# Mutating an antibody against a tail fiber assembly protein

The target is a tail fiber assembly protein from Paenibacillus, or possibly one domain of it. The site combines a protruding loop with neighboring strands, a short helical stretch and the N-terminus.

Target sequence: MSKIGPKVYYRKTTGEVIYITSQVESPWAVETTKEQDMGFYPQLKGFDPEQVDVLKLEFDKYTEDFTRAKSYWVNPDTGKLEFAYVDTGESKPDYQAPLTEQVSDLKARQDSTEAALLALMDVTKA

Starting antibody Fv: VH: EVKLEESGGGLVQPGRSMKLSCVASGFTFSDYIMNWVRQSPEKGLEWIAQILTKSDNYETYYSDSVKGRFTISRDDSKSSVYLQMKNLRSEDMGIYYCTWLNDGTLNWGQGTSVTVSS VL: DVVMTQTPLSLPVSLGDQASISCRSSQSIDKDPNLQVLHWYLQKPGQSPKLLIHRVSIRASGVPDRFSGSGSGTDFTLKISRVEAEDLGVYFCSQPSGYSETFGGGTKLELK

All structures and outcomes here are computed, with nothing measured in a lab. Numbering is sequential along each chain. Antibody residues carry VH or VL, and unlabelled residues belong to the target. The starting design is the first running best.

## Trial 1: VH Gln50Glu + VH Leu101Val + VL Ile58Leu

Q: What do three conservative swaps do?

A: They are predicted to weaken binding and are dropped. VH Gln50 rests on Pro27, VH Leu101 on Pro27 and Trp28, and VL Ile58 grazes Gln36. The variant has no reliable pose; added charge or shorter reach beside these rings may be responsible.

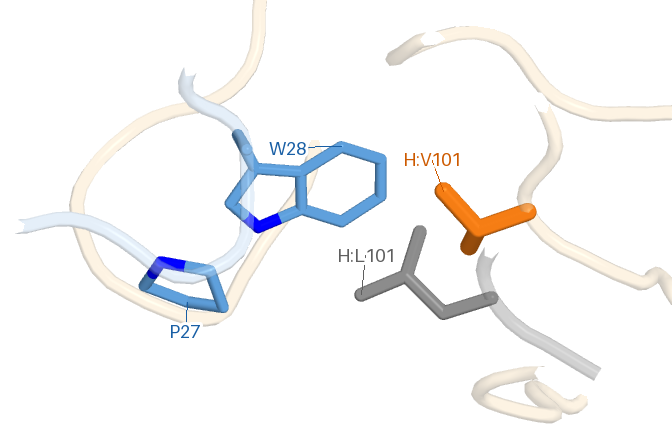
VH Leu101Val near Pro27 and Trp28, with old side chains gray, new ones orange and target residues blue. Throughout, dashed lines are the polar contacts of just the one model drawn; some don't hold up in repeat predictions, and the text doesn't count them.

## Trial 2: VL Val37Leu + VL Glu101Met

Q: How do these CDR-L1 and CDR-L3 mutations fare?

A: The pair is predicted to strengthen binding and becomes the running best. VL Leu37 packs against Trp28 and Val30, which valine only brushed. VL Met101 keeps glutamate's contact with Trp28 without the charge. Both plausibly suit this nonpolar patch, though their contributions cannot be separated.

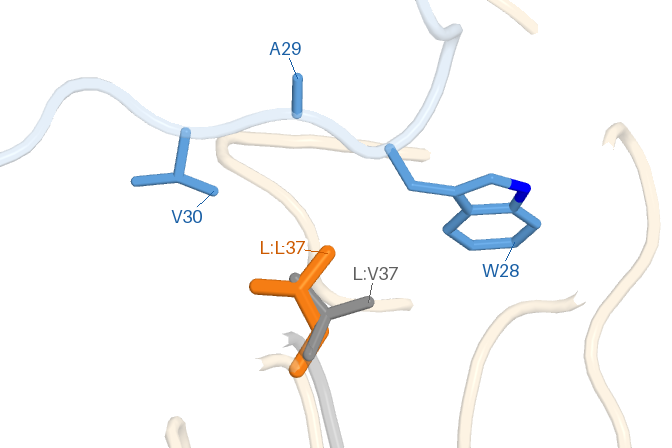
VL Val37Leu with Trp28, Ala29 and Val30.

## Trial 3: VH Leu106Phe + VL Asp32Trp + VL Gly98Leu

Q: What happens with three larger side chains?

A: The calculation strongly disfavors them, so the running best stands. VH Leu106 lies against Trp28, VL Asp32 skims Val24 and Phe40, and VL Gly98 borders Ser26 through Trp28. No dependable pose emerges, perhaps because of crowding.

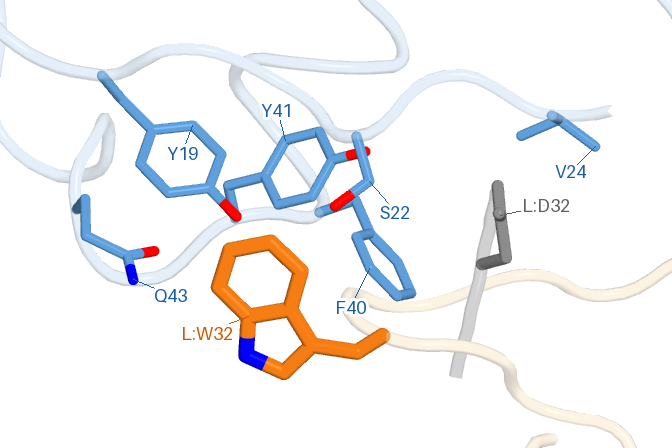
VL Asp32Trp laid onto the earlier pose, near Tyr19, Val24, Phe40 and Tyr41.

## Trial 4: VH Ile33Met + VL Arg55Lys

Q: What follows when shape changes but charge stays?

A: Binding is predicted to weaken, and neither mutation is kept. VH Met33 still meets Pro27, but VH Leu101 loses that contact. VL Lys55 lacks arginine's hydrogen bond to the Glu31 backbone, suggesting that positive charge alone may not suffice.

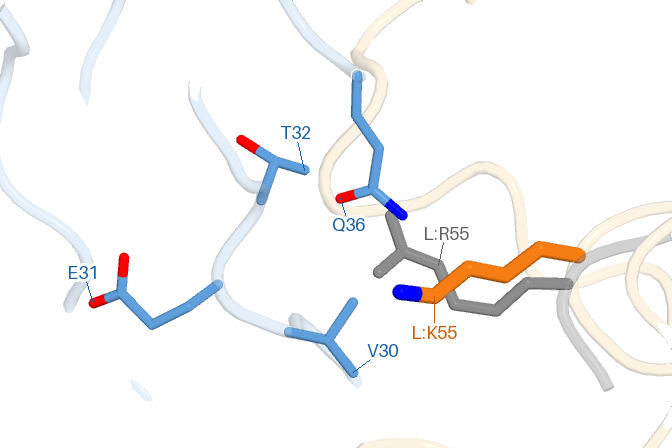
VL Arg55Lys with Val30, Glu31, Thr32 and Gln36.

## Trial 5: VH Gly104Tyr + VL Asp30Leu

Q: How do these CDR-H3 and CDR-L1 mutations compare with the running best?

A: The variant is far less likely to bind, by the model, and is discarded. VH Gly104 sits just beside Trp28 and Val30, while VL Asp30 brushes Phe40. The model cannot place the variant confidently; tyrosine may need more room than glycine leaves.

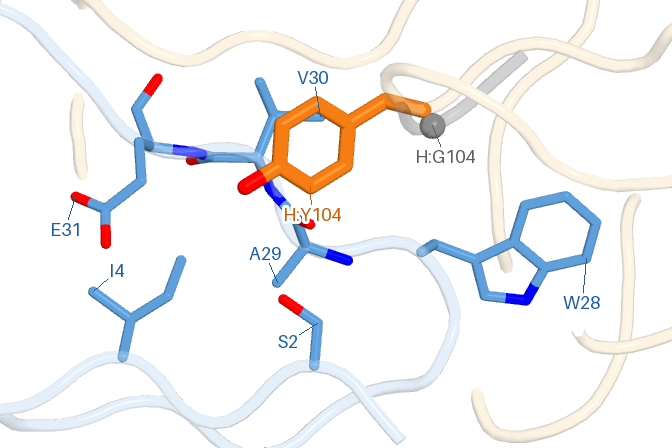
VH Gly104Tyr laid onto the earlier pose, near Trp28, Ala29 and Val30.

## Trial 6: VH Gly104Leu + VL Ser100Thr

Q: And leucine at that glycine, alongside a CDR-L3 mutation?

A: This is predicted to impair binding severely and is set aside. The pose, including the VL Ser100 backbone hydrogen bond to Trp28, becomes uncertain. Both replacements of VH Gly104 hint that its smallness or flexibility matters, though neither comes alone.

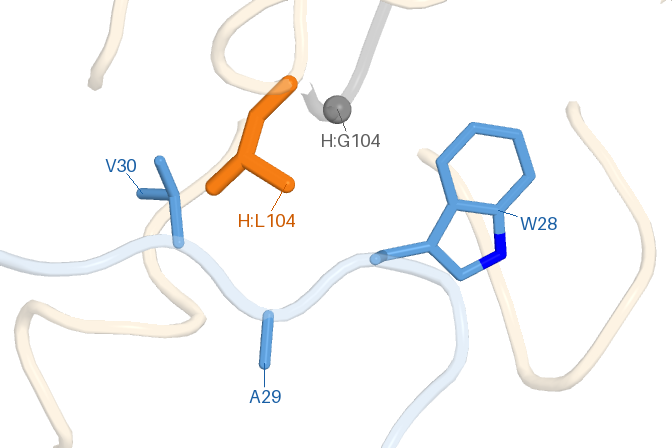
VH Gly104Leu with Trp28, Ala29 and Val30.

## Trial 7: VL Gln36Thr + VL Pro96Gly + VL Met101Ile

Q: What comes of three mutations within VL?

A: They are heavily disfavored by the calculation and rejected. VL Gln36 touches Phe40, while VL Pro96 and VL Met101 flank Trp28. No trustworthy pose remains. Shorter side chains and a looser loop could undo that packing.

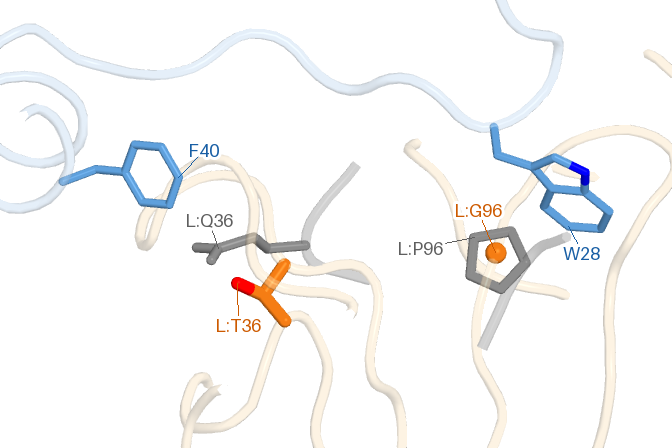
VL Gln36Thr + VL Pro96Gly laid onto the earlier pose, with Trp28 and Phe40.

## Trial 8: VH Leu52Tyr + VL Leu37Val + VL Pro96Leu

Q: What does a reversion do alongside two new mutations?

A: Predicted binding weakens sharply, leaving the running best unchanged. VH Leu52 grazes Met1, VL Leu37 covers Trp28 and Val30, and VL Pro96 meets Trp28. The variant's placement is unresolved. As in trial 7, losing proline may disturb CDR-L3.

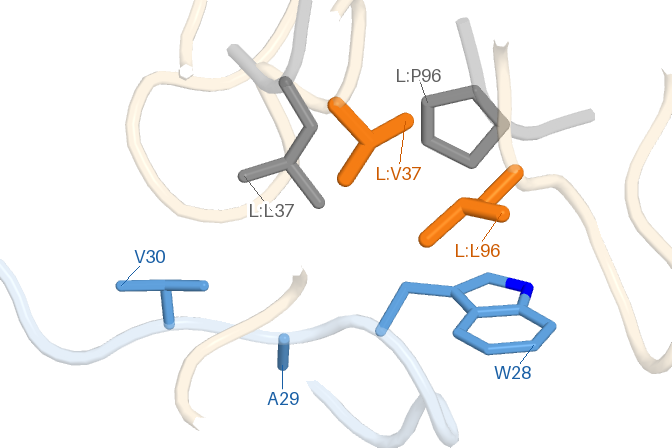
VL Leu37Val + VL Pro96Leu with Trp28, Ala29 and Val30.

## Trial 9: VH Asn35Trp + VH Asp103Phe

Q: How do aromatics in CDR-H1 and CDR-H3 fare?

A: By the model, they make binding much less likely, and both are dropped. VH Asn35 lightly touches Trp28, as VH Asp103 does Val30. With no settled pose, overcrowding is only a guess.

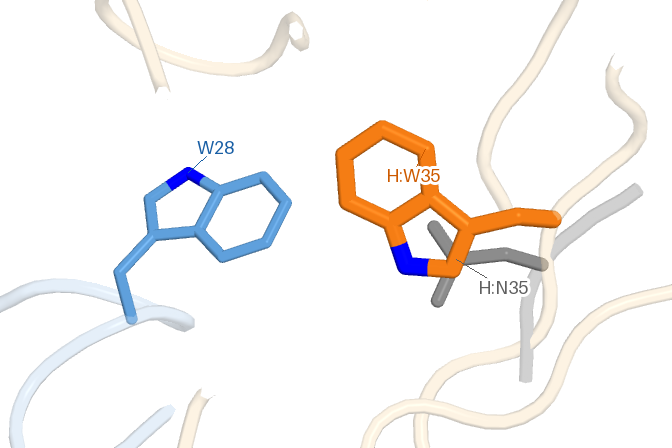
VH Asn35Trp beside Trp28.

## Trial 10: VH Asp56Arg + VH Leu106Arg

Q: What about two arginines in VH?

A: They are predicted to impair binding greatly and are not kept. VH Asp56 hydrogen-bonds to the Met1 backbone, and VH Leu106 packs against Trp28. The variant docks unreliably, possibly because one mutation reverses a charge and the other brings charge into a nonpolar contact.

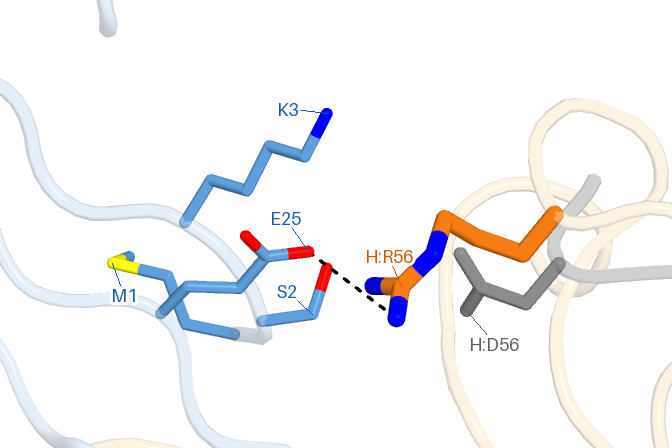
VH Asp56Arg with Met1, Ser2, Lys3 and Glu25.

## Trial 11: VH Asn102Asp + VL Asn34Leu + VL Gln36Ile

Q: What happens when three amide side chains are replaced?

A: The calculation favors this set, making it the running best. VL Leu34 keeps asparagine's contact with Val24 but loses Ile4 and the hydrogen bonds to Val30. VL Ile36 extends its packing from Phe40 to Thr32 and Gln36. VH position 102 has no steady contact either way.

The pose shifts: VH Asn35, VH Trp47 and VH Gln50 now pack against Trp28, while VH Leu101 leaves Pro27 and VL Pro33 leaves Phe40 and Tyr41. Fuller enclosure of Trp28 may outweigh the losses.

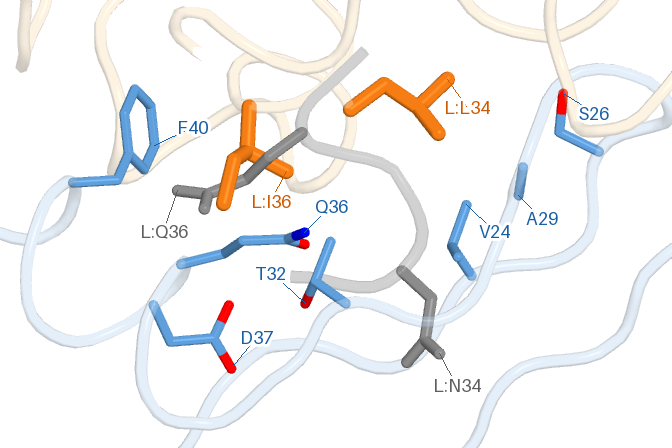
VL Asn34Leu + VL Gln36Ile near Val24, Thr32, Gln36 and Phe40, with the old binder laid onto the new pose.

## Trial 12: VH Asn35Trp + VL Tyr99Arg

Q: How does this pair fare in the shifted pose?

A: It is predicted to weaken binding markedly and is discarded. VH Asn35 adjoins Trp28, and VL Tyr99 lies across Met1, Ser26 and Pro27. No convincing pose forms. A second tryptophan may not fit, and arginine removes an aromatic packing surface.

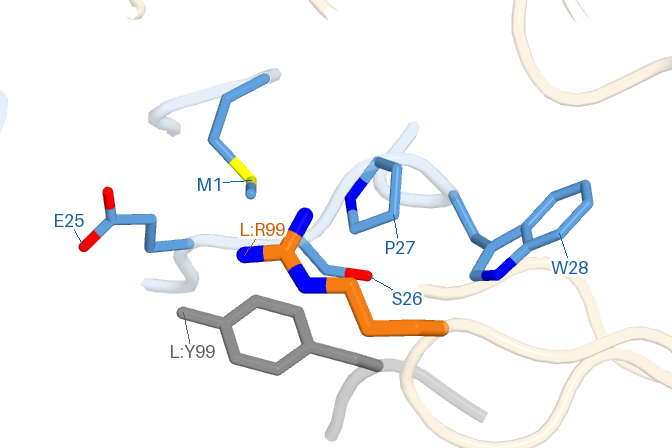
VL Tyr99Arg with Met1, Ser26, Pro27 and Trp28.

## Trial 13: VH Ile33Val + VL Leu35Arg + VL Ile36Arg

Q: What do a valine in CDR-H1 and arginines in CDR-L1 do?

A: Binding is less likely, by the model, so the running best holds. VH Val33 loosens from Pro27, and VL Arg35 from Phe40. VL Arg36 retains Thr32 and Phe40 but loses Gln36. VH Leu101 regains Pro27 as VH Gln50 leaves Trp28. Nonpolar side chains may suit Phe40 better.

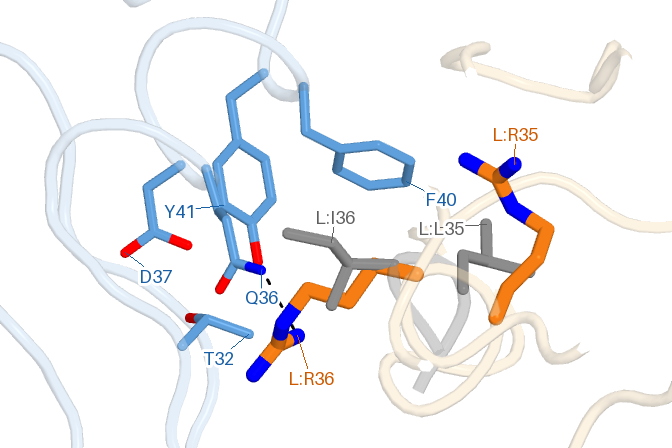
VL Ile36Arg + VL Leu35Arg near Thr32, Gln36, Asp37 and Phe40.

## Trial 14: VH Leu52Phe + VL Ile29Leu

Q: What follows from exchanging hydrophobic side chains?

A: The pair is strongly disfavored by the calculation and dropped. VH Phe52 keeps Met1 and, like VH Leu101, gains Pro27. However, VH Asn35 and VH Gln50 lose Trp28, and VL Tyr99 loses Ser26. VL position 29 has no consistent contact before or after. The gains may come at the expense of enclosing Trp28.

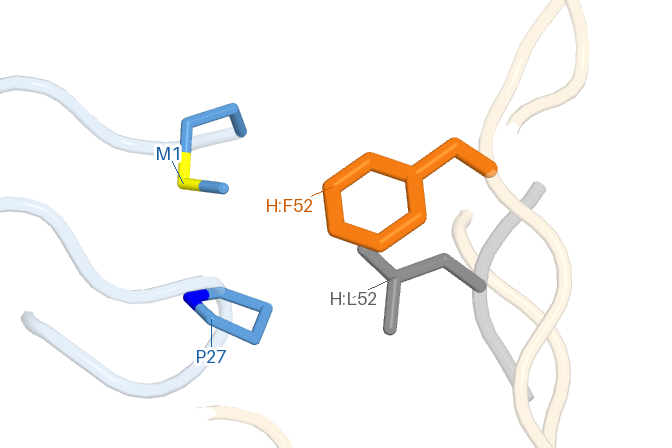
VH Leu52Phe with Met1 and Pro27.

## Trial 15: VL Pro33Glu + VL Tyr99Phe

Q: What comes of adding a charge and removing a hydroxyl?

A: This is predicted to improve binding and becomes the running best. VL Glu33 retains Ser22 and Val24. VL Phe99 loses Ser26 but keeps Met1, Pro27 and the backbone hydrogen bond to Trp28. VL Leu34 leaves Val24, while VL Asp32 gains a hydrogen bond to Tyr19 and packing against Tyr41. Removing proline may let CDR-L1 resettle.

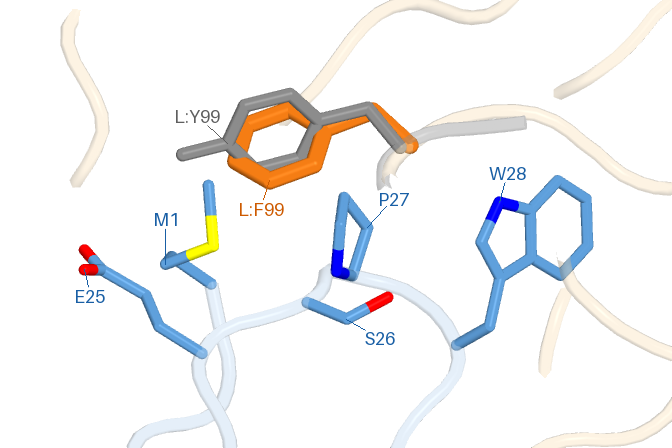
VL Tyr99Phe with Met1, Ser26, Pro27 and Trp28.

## Trial 16: VH Ile33Asp + VH Leu101Arg + VL Arg55Tyr

Q: How does redistributing charge play out?

A: Predicted binding is badly impaired, and the set is rejected. VH Asp33, like isoleucine, only skims Pro27. VH Arg101 keeps Trp28 and hydrogen-bonds to the Pro27 backbone, and the VL Ser100 backbone bonds to Trp28. Yet VL Tyr55 merely packs against Gln36, losing arginine's hydrogen bond there and its Val30 contact. VH Gln50 leaves Pro27 and Trp28, and VH Leu52 leaves Met1. The new bonds apparently cannot compensate.

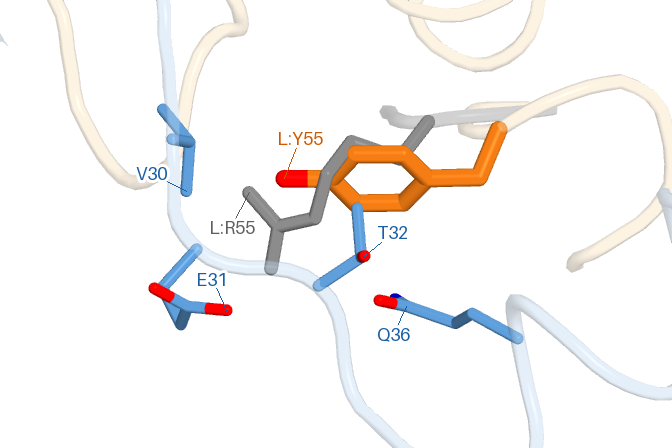
VL Arg55Tyr with Val30, Glu31, Thr32 and Gln36.

## Trial 17: VH Leu106Trp + VL Met101Ile

Q: What happens when both CDR3 loops change?

A: The model rates binding far less likely, and neither mutation stays. Both original side chains press on Trp28, and the variant has no credible pose. Added bulk or branching may spoil this pocket.

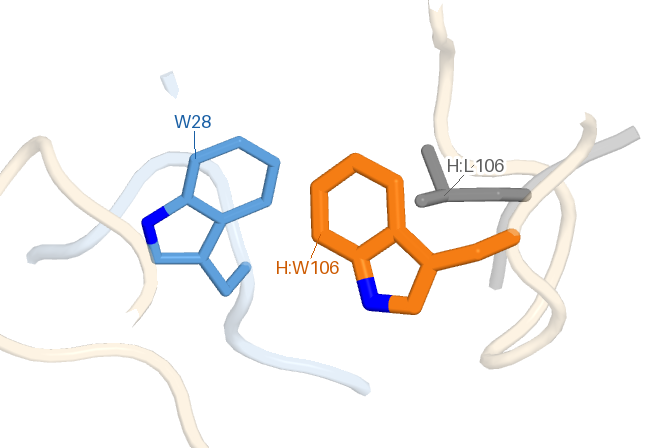
VH Leu106Trp beside Trp28.

## The overall best

The design from trial 15 is predicted to bind far better than the start, with a confidently modelled interface. It carries VH Asn102Asp + VL Pro33Glu + VL Asn34Leu + VL Gln36Ile + VL Val37Leu + VL Tyr99Phe + VL Glu101Met.

Final sequence: VH: EVKLEESGGGLVQPGRSMKLSCVASGFTFSDYIMNWVRQSPEKGLEWIAQILTKSDNYETYYSDSVKGRFTISRDDSKSSVYLQMKNLRSEDMGIYYCTWLDDGTLNWGQGTSVTVSS VL: DVVMTQTPLSLPVSLGDQASISCRSSQSIDKDELLILLHWYLQKPGQSPKLLIHRVSIRASGVPDRFSGSGSGTDFTLKISRVEAEDLGVYFCSQPSGFSMTFGGGTKLELK

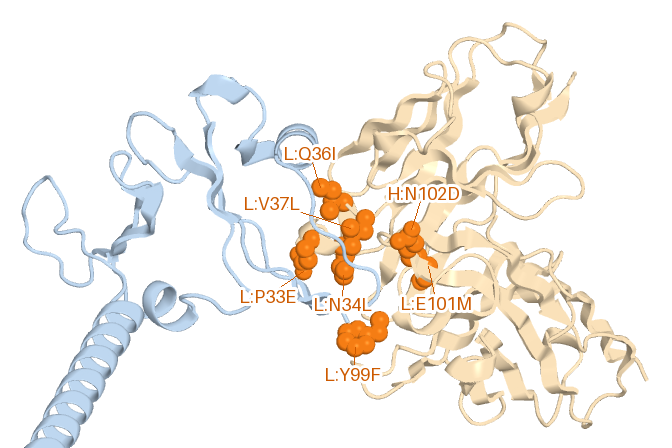
The final complex, target pale blue and binder pale orange, with side chains that differ from the start as orange spheres.

## What this target wants

The predictions favor a snug, largely nonpolar pocket for Trp28, lined by VH Asn35, VH Trp47, VH Gln50, VH Leu101, VH Leu106, VL Pro96 and VL Met101. Alongside it, they favor an aromatic at VL 99 against Met1 and Pro27, leucine at VL 37, and aliphatic side chains at VL 35 and VL 36 against Phe40.

Polar anchors complete the modelled interface: VH Asp56 to the Met1 backbone, VL Asp32 to Tyr19, and VL Arg55 to Gln36.

The predictions discourage extra bulk or charge around Trp28, aromatics at VH 52, and replacing VH Gly104, VL Pro96 or VL Arg55. Every trial combines mutations, so each single-position preference remains an inference.